# Side-chain changes in a minibinder against leucine-rich repeat-containing protein 40-like

The target is leucine-rich repeat-containing protein 40-like isoform X2 from Pectinidae, possibly a single domain of it.

Target sequence: MAAEAALVAQRLQEAQENNKIELNMSDNKLSEFPEEMSEMTDIQTLDISKNQFTCLPDVVYQYSKLHRLKLDHNHISDIDVERLIQMSSLQEVDLRGNPLSPEAKCRLQESSIKVLLDRPEEGDS

Starting binder sequence: SMTLLEQVRALRERTRRYIERQERAGNSGEIRRRLATARRIFRTLSRMAERLEAAERAVAAGNPSGRLSKSDEKIMRIMLSLLQRALAELEQ

This is the structural model for those sequences.
Amino acid sequence: MAAEAALVAQRLQEAQENNKIELNMSDNKLSEFPEEMSEMTDIQTLDISKNQFTCLPDVVYQYSKLHRLKLDHNHISDIDVERLIQMSSLQEVDLRGNPLSPEAKCRLQESSIKVLLDRPEEGDS
Amino acid sequence: SMTLLEQVRALRERTRRYIERQERAGNSGEIRRRLATARRIFRTLSRMAERLEAAERAVAAGNPSGRLSKSDEKIMRIMLSLLQRALAELEQ
């Protein structure tokens, strides 16, 4: 918890120095998001790829201005597809490299969001 | 009430003292992990202080546009809250 909170604060400072609307937390062994991040309502691009998330943090659904969301290469199996689809500003989501259910993949592909997913397995046995 | 810069400086000094205590306590793996986190806290607070000090110098020199924007101030208060909680957790 302490290490994760300190890392997020450092990356907010870096984002503030370069591009205040984009937060890159990629490749950091994160599994949860600090509750204080619920106040970062202006984020337009969030990259939490290559971490250890098992679900999408609830705070992310509150980012009403989010356009791009990179979630690739986590352990996400539990995602609220209906809430994600209802995020009106969301244009692109990268979910490759996650153990999503076929049902979740199907529902995401039916949405207006550009969703990057693993290719279907051709599990001919 | 304390200014943002005063709060940042206070937390930085508290972090410095924590680091000093942990360095005296030994060199175990747990101590090294706590130190790595504390040093990240200290470096982040130092950068925050530098930016706030630069903003104050700009205003004092007659450049009021150098003042931190309300949006930037909000983000720095979020950062301060994260770092305060992180240090409090380390101290337990």
């Amino acid at each position: 918890m302490a290490a994760e909170a300190a890392l997020v604060a450092q990356r907010l400072q870096e984002a503030q120095e370069n591009n205040k609307i984009e937060l890159n937390m990629s490749d950091n062994k994160l599994s949860e998001f600090p509750e204080e991040m619920s106040e970062m309502t202006d984020i337009q691009t969030l990259d939490i790829s290559k971490n250890q998330f098992t679900c999408l943090p609830d705070v992310v659904y509150q980012y009403s201005k989010l356009h791009r969301l990179k979630l690739d290469h986590n352990h996400i199996s539990d995602i609220d597809v209906e809430r994600l689809i209802q995020m009106s500003s969301l244009q692109e989501v990268d979910l490759r490299g996650n153990p999503l259910s076929p049902e979740a993949k199907c529902r995401l592909q039916e949405s207006s969001i550009k969703v990057l997913l693993d290719r279907p397995e051709e599990g001919d046995s | 009430s304390m200014t943002l810069l005063e709060q940042v400086r206070a937390l930085r000094e508290r972090t410095r003292r924590y680091i000093e205590r942990q360095e005296r306590a030994g060199n175990s793996g747990e101590i090294r992990r706590r130190l790595a986190t504390a040093r990240r806290i200290f470096r982040t607070l130092s950068r925050m202080a530098e930016r706030l000090e630069a903003a104050e110098r700009a205003v004092a020199a007659g450049n009021p546009s150098g003042r931190l924007s309300k949006s930037d101030e909000k983000i720095m208060r979020i950062m301060l809250s994260l770092l305060q909680r992180a240090l409090a957790e380390l101290e337990q």

All structures, and all verdicts on whether a change strengthens, weakens or maintains binding, are computed rather than measured.

## 1. R40→Y + S69→K + K74→N + L83→M

These changes are expected to hurt binding greatly, so the starting design remains the baseline. In binder helix 2, R40 lies against target A6, L7 and Q10 and hydrogen-bonds to Q10, whereas tyrosine only touches Q10. In helix 3, N74 loses the hydrogen bond to the target's E39 backbone, and M83 no longer reaches target A6. The new loop lysine also brings positive charge near target K20. Thinner packing and repulsion may both contribute.

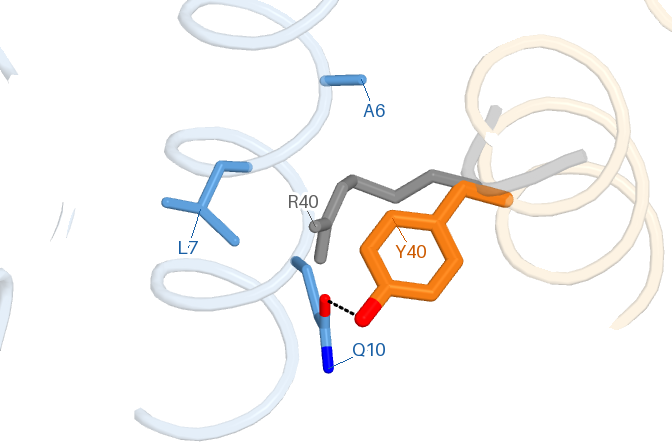
R40→Y beside target A6, L7 and Q10, with the old side chain gray, the new one orange and target residues blue. These views use one predicted model apiece and draw its polar contacts as dashes; the text counts only contacts that most of the models share.

## 2. R51→Q

This change is expected to help and enters the baseline. Arginine, in binder helix 2, rests against target Q16 and hydrogen-bonds to it, while the shorter, neutral glutamine only grazes it. Binder M79 also loses touch with target A9. The contacts do not explain the gain.

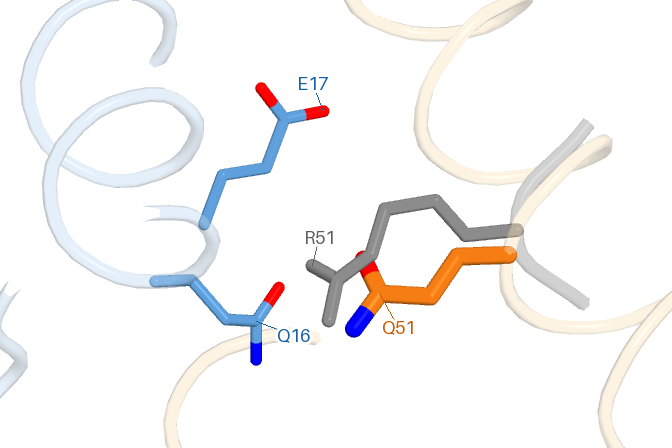
R51→Q with target Q16 and E17.

## 3. I41→K + I75→H + L83→E + R85→Y

The set is expected to hurt severely and is dropped. The binder adopts a different pose: K41, E83 and Y85 meet target N28, M25 and L30, respectively, replacing contacts with A6, A9 and E36. H75 retains target K20 and M40 but loses Q16. Placing charges at binder positions 41 and 83, which face small nonpolar alanines, may disfavor the original pose, though neither is tested alone.

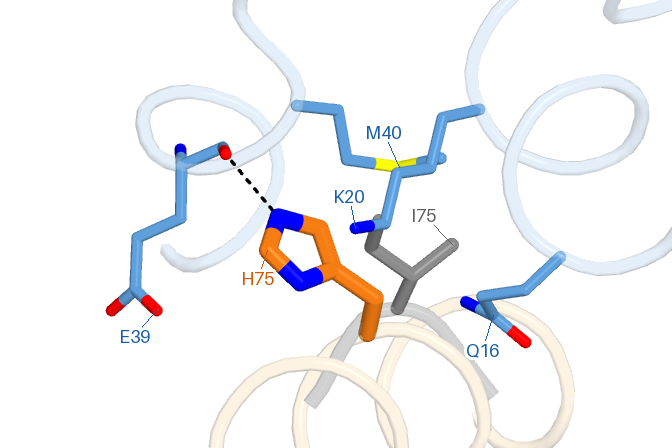
I75→H with target Q16, K20, E39 and M40, the old binder superimposed on the new pose.

## 4. R40→L + T44→Y + M79→H + R85→N

A large loss is expected, and the baseline stands. The binder can no longer be placed reliably, so only the old contacts are informative. Binder T44 and M79 sit against the target helix around Q13, where tyrosine might be too bulky and histidine too polar. The set also removes binder R40 from beside target Q10 and the salt bridge between binder R85 and target E36.

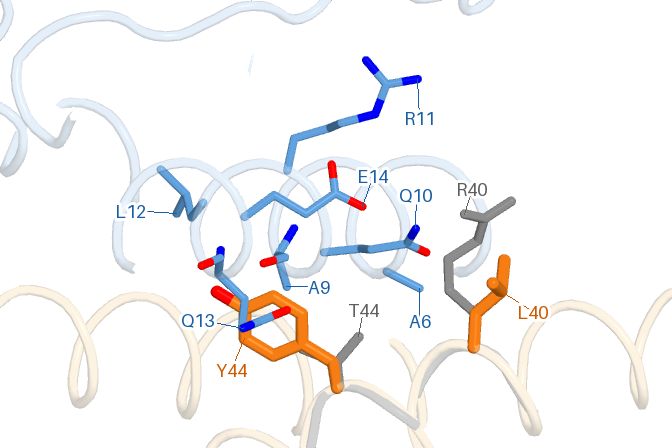
T44→Y and R40→L with target A6 and A9 through E14, the variant superimposed on the earlier design's pose.

## 5. I75→Y

Tyrosine here is expected to help and is carried forward. In binder helix 3, isoleucine contacts target Q16, K20 and M40. The larger ring keeps these, reaches L12 and hydrogen-bonds through its hydroxyl to the K20 backbone. Nearby, binder Q51 gains a hydrogen bond to target Q16, while D72 and K74 each lose one to the target. The improvement probably comes from better filling of the space between the target's helix and loops.

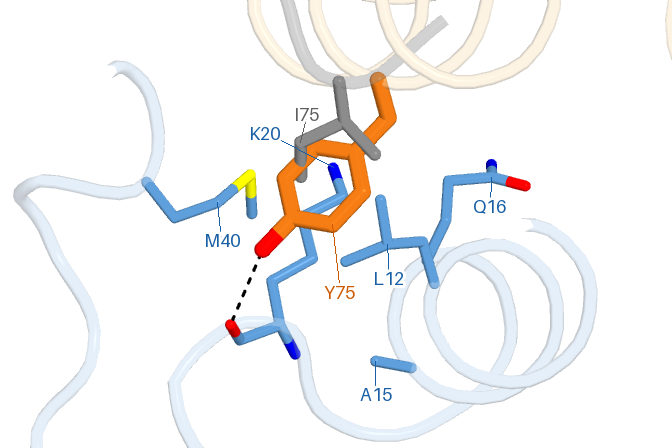
I75→Y among target L12, A15, Q16, K20 and M40.

## 6. E6→N

This change is expected to be neutral and is not kept. Position 6 is in binder helix 1, and neither glutamate nor asparagine makes lasting contact with the target, which probably explains why the charge matters little.

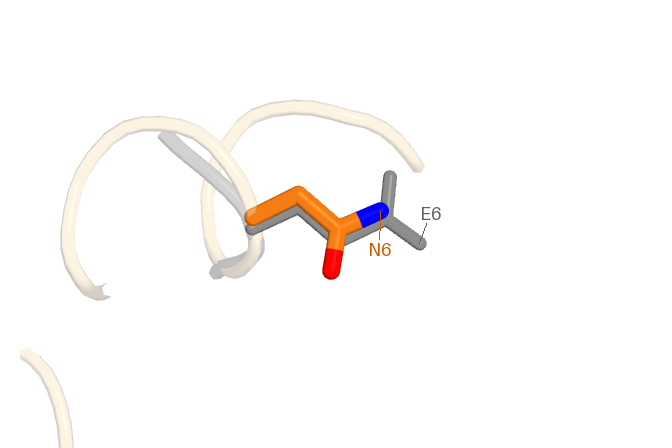
E6→N, with no target residue close enough to draw.

## 7. R40→K + T44→S + M48→Q + D72→W

Together these are expected to hurt considerably, leaving the baseline as it is. Binder K40 only brushes target Q10 and gives up A6 and L7. S44 gains a hydrogen bond to target Q13, which position 48 skims both before and after. In helix 3, W72 rests on target Q16 but cannot reproduce the aspartate's hydrogen bond to Q16 or its salt bridge with K20. Binder Y75 also loses target L12. These losses plausibly outweigh the new bond.

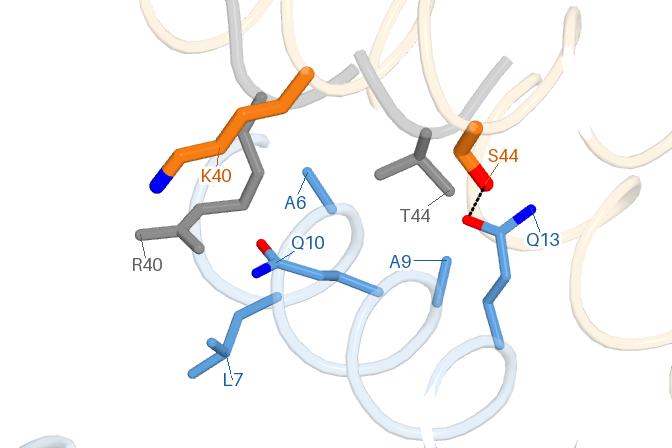
R40→K and T44→S with target A6, L7, A9, Q10 and Q13.

## 8. N63→D + Y75→W + M79→I + L82→I

The combination is expected to help and becomes the baseline. Binder W75 gives up the tyrosine's backbone hydrogen bond but adds target A15, L23 and I43 to L12, Q16, K20 and M40. Further along helix 3, I79 adds target A9 to L12 and Q13, and I82 trades V8 for A5. Position 63, in a binder loop, stays clear of the target.

Broader nonpolar packing is the likely reason, with the large indole ring suiting a largely hydrophobic pocket. No change is isolated, however, so the credit belongs to the set.

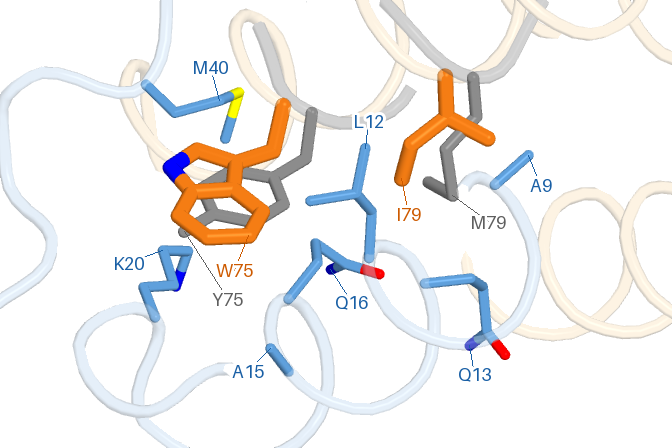
Y75→W and M79→I with target A9, L12, Q13, A15, Q16, K20 and M40.

## 9. S71→E

Binding is expected to stay about the same, and the baseline keeps serine. Both side chains, early in binder helix 3, touch target K20. Glutamate forms no salt bridge with it and approaches the negative charge of target D42, so any attraction may be offset by repulsion.

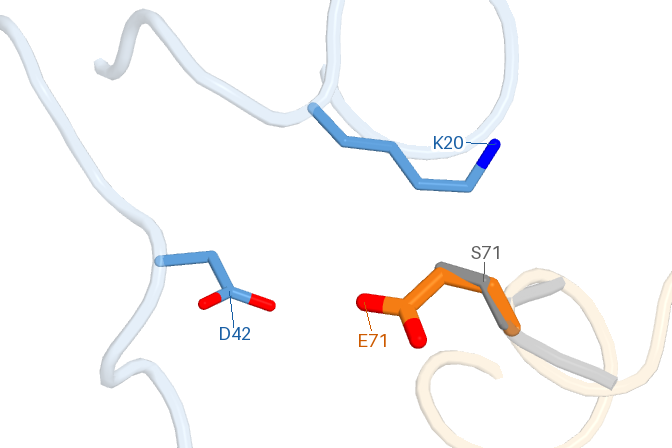
S71→E with target K20 and D42.

## 10. K74→E + M76→R + R85→A + A86→I

These helix 3 changes are expected to hurt substantially and are discarded. Binder E74 places negative charge near target E39, and A85 gives up the arginine's salt bridges with target E35 and E36. In return, R76 hydrogen-bonds to target Q16, and I86 extends from target A2 to A5 and A6. A poorer charge match with the target's acidic patch is a plausible cause of the loss.

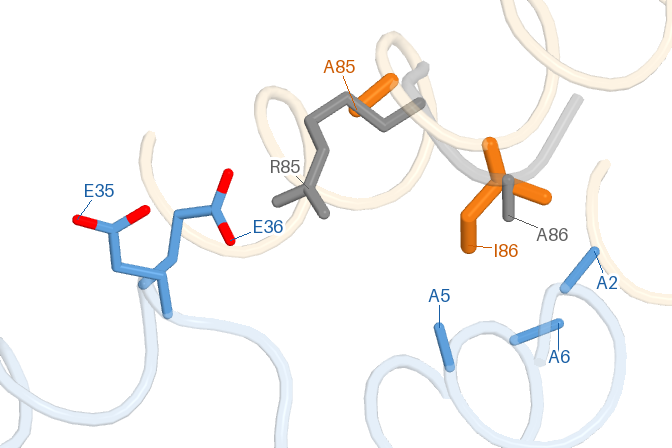
A86→I and R85→A with target A2, A5, A6, E35 and E36.

## 11. T44→K + R47→N + Q51→R + I78→W

This set is also expected to hurt heavily and is set aside. No dependable binding arrangement emerges. In the baseline, binder T44, R47 and Q51 line target Q13, E17 and Q16, while I78 lies against target E39 and M40. Tryptophan at 78 or lysine at 44 could crowd these contacts, and the return of arginine at 51 reverses an earlier gain, but their effects cannot be separated.

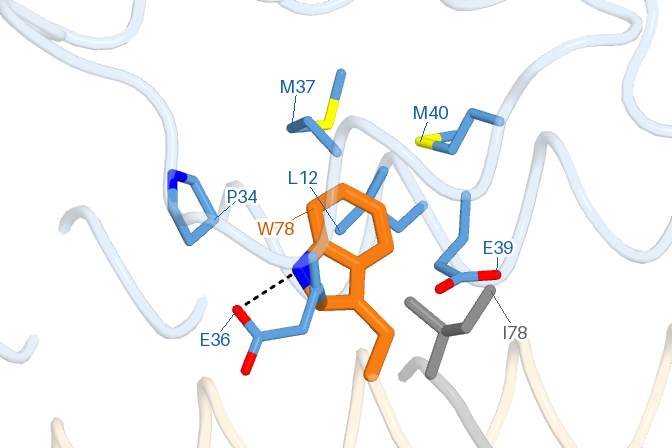
I78→W with target L12, P34, E36, M37, E39 and M40.

## 12. S81→R

Little effect is expected, so the change is not adopted. Serine, in binder helix 3, touches target E36 and hydrogen-bonds to it. The longer arginine instead forms a salt bridge with target E39. One polar interaction with the acidic patch appears to replace another of similar value.

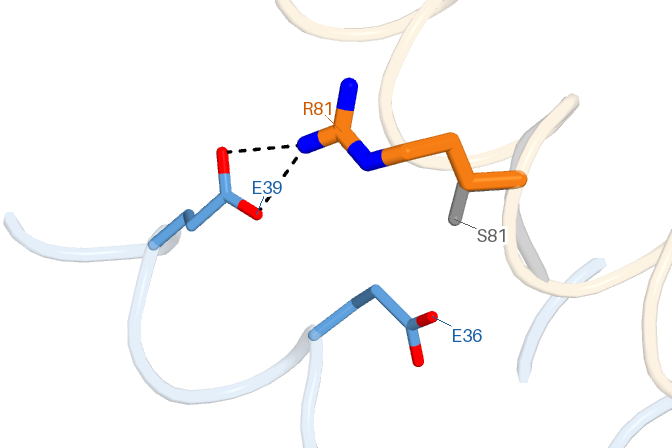
S81→R with target E36 and E39.

## 13. R40→M

Methionine is expected to neither help nor hurt, and arginine stays in the baseline. The new binder side chain still lies along target A6, L7 and Q10, but without the hydrogen bond to Q10. That bond and the positive charge therefore seem dispensable. The shared packing may matter more, consistent with its loss in the tyrosine and lysine variants, although those carry other changes.

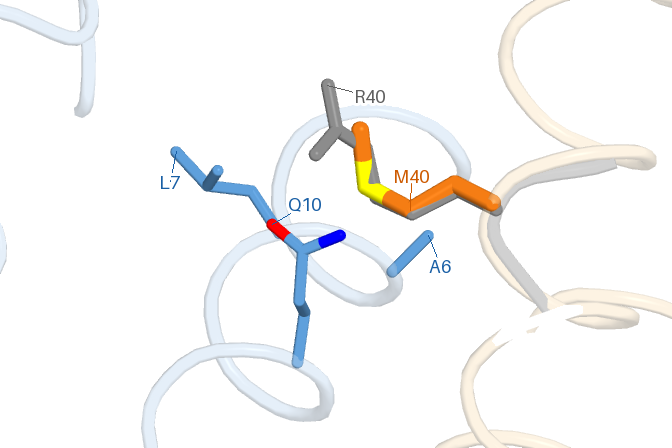
R40→M with target A6, L7 and Q10.

## 14. R47→L

This change is expected to leave binding much as it is and is not retained. Leucine, in binder helix 2, keeps the contact with target Q13 but loses target E17, including the salt bridge. The bridge apparently adds little, as is common for charge pairs that remain accessible to water.

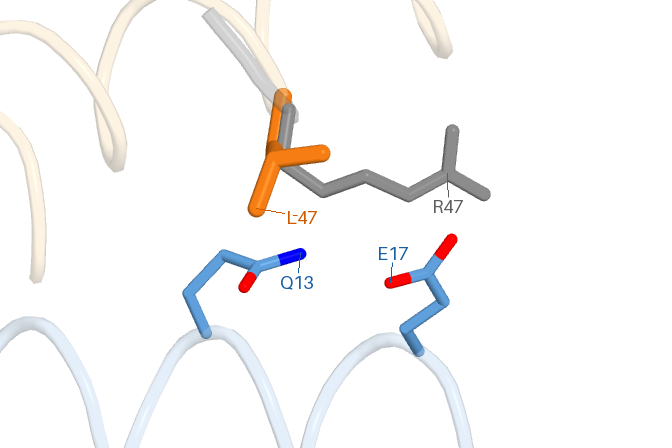
R47→L with target Q13 and E17.

## 15. R43→M + S71→D + M76→L + L90→D

The combined effect is expected to be neutral, and the baseline is unchanged. Binder D71 forms a salt bridge with target K20 but, like glutamate before it, comes close to target D42. L76 still touches target Q16, D90 still touches target A2, and M43 gives up only a faint contact with target Q10. These positions appear tolerant, though small gains and losses could be cancelling.

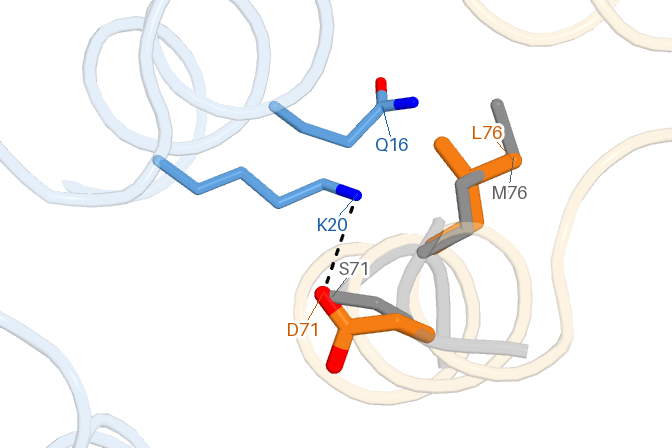
S71→D and M76→L with target Q16 and K20.

## 16. L90→F

No appreciable difference is expected, so leucine remains. At the end of binder helix 3, either side chain meets only target A2, and with phenylalanine binder T37 loses its own contact with that alanine. The ring seems to find no additional surface to cover at this edge of the interface.

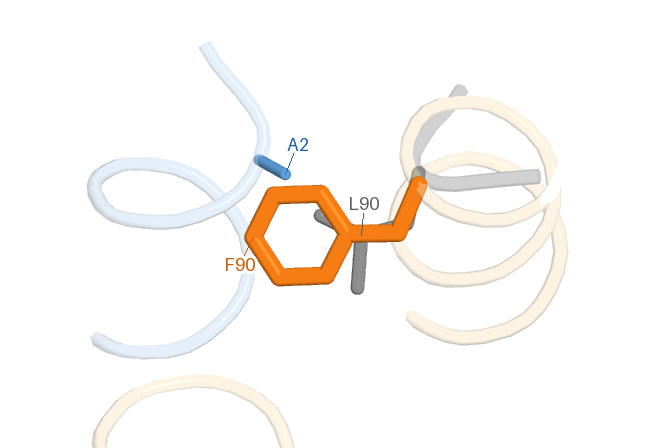
L90→F with target A2.

## 17. Q51→S + I78→V + S81→N + I82→K

These changes are expected to hurt markedly and are rejected. The predicted placement of the binder becomes unreliable. In the baseline, binder I82 sits among target A5, A9, P34 and E36, so lysine would put a charge against mostly nonpolar surface. V78 offers less bulk to target M40, and S51 and N81 may disturb hydrogen bonds to target Q16 and E36. The cause remains uncertain.

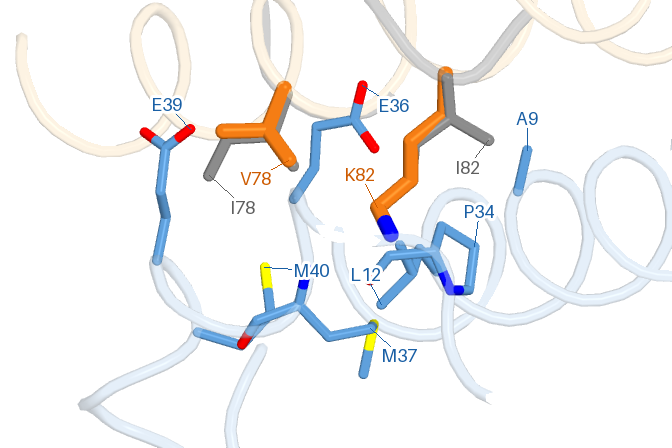
I82→K and I78→V with target A9, L12, P34, E36, M37, E39 and M40, the variant superimposed on the earlier design's pose.

## 18. S69→A

Alanine is expected to make essentially no difference and is not taken up. Serine, in the binder loop before helix 3, has only a glancing contact with target K20, and its removal appears to cost little.

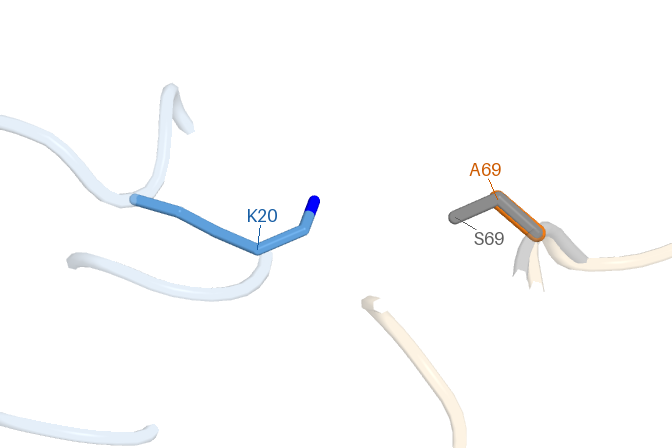
S69→A with target K20.

## Final design and what the target favors

The best design is the baseline set in trial 8, which differs from the start by R51→Q + N63→D + I75→W + M79→I + L82→I. It is expected to bind far better than the starting design, and its interface is predicted with confidence.

Final binder sequence: SMTLLEQVRALRERTRRYIERQERAGNSGEIRRRLATARRIFRTLSRMAEQLEAAERAVAAGDPSGRLSKSDEKWMRIILSILQRALAELEQ

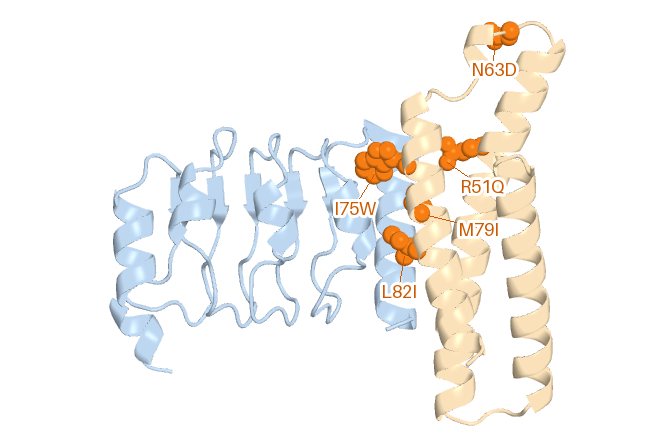
The whole final complex, with the target pale blue, the binder pale orange and side chains that differ from the start as orange spheres.

The predictions favor a nonpolar core on binder helix 3. Position 75 benefits from a large aromatic side chain facing target L12, Q16, K20 and M40: tyrosine helps alone, and tryptophan is part of the best combination. Isoleucines at binder 78, 79 and 82 continue this surface across target M40, L12, A9 and P34, with I41 and L83 covering target A6 and A9. On binder helix 2, the predictions favor a long side chain at 40, either arginine or methionine, and glutamine over arginine at 51. Every set replacing the compact binder T44 fares badly.

Around this core, the favored design pairs binder D72 with target K20 and binder R85 with target E35 and E36. Their support comes only from multi-change trials, and not every polar contact counts, since the hydrogen bond of binder R40 and the salt bridge of R47 both appear expendable. Binder positions 6, 69, 71, 81 and 90 offer no predicted gain from the single changes tried.

The predictions argue against charges at binder 41, 82 and 83, extra bulk at 44 and 78, and like charges beside target K20 or E39. Each of these appears only alongside other changes, so they are cautions rather than isolated effects.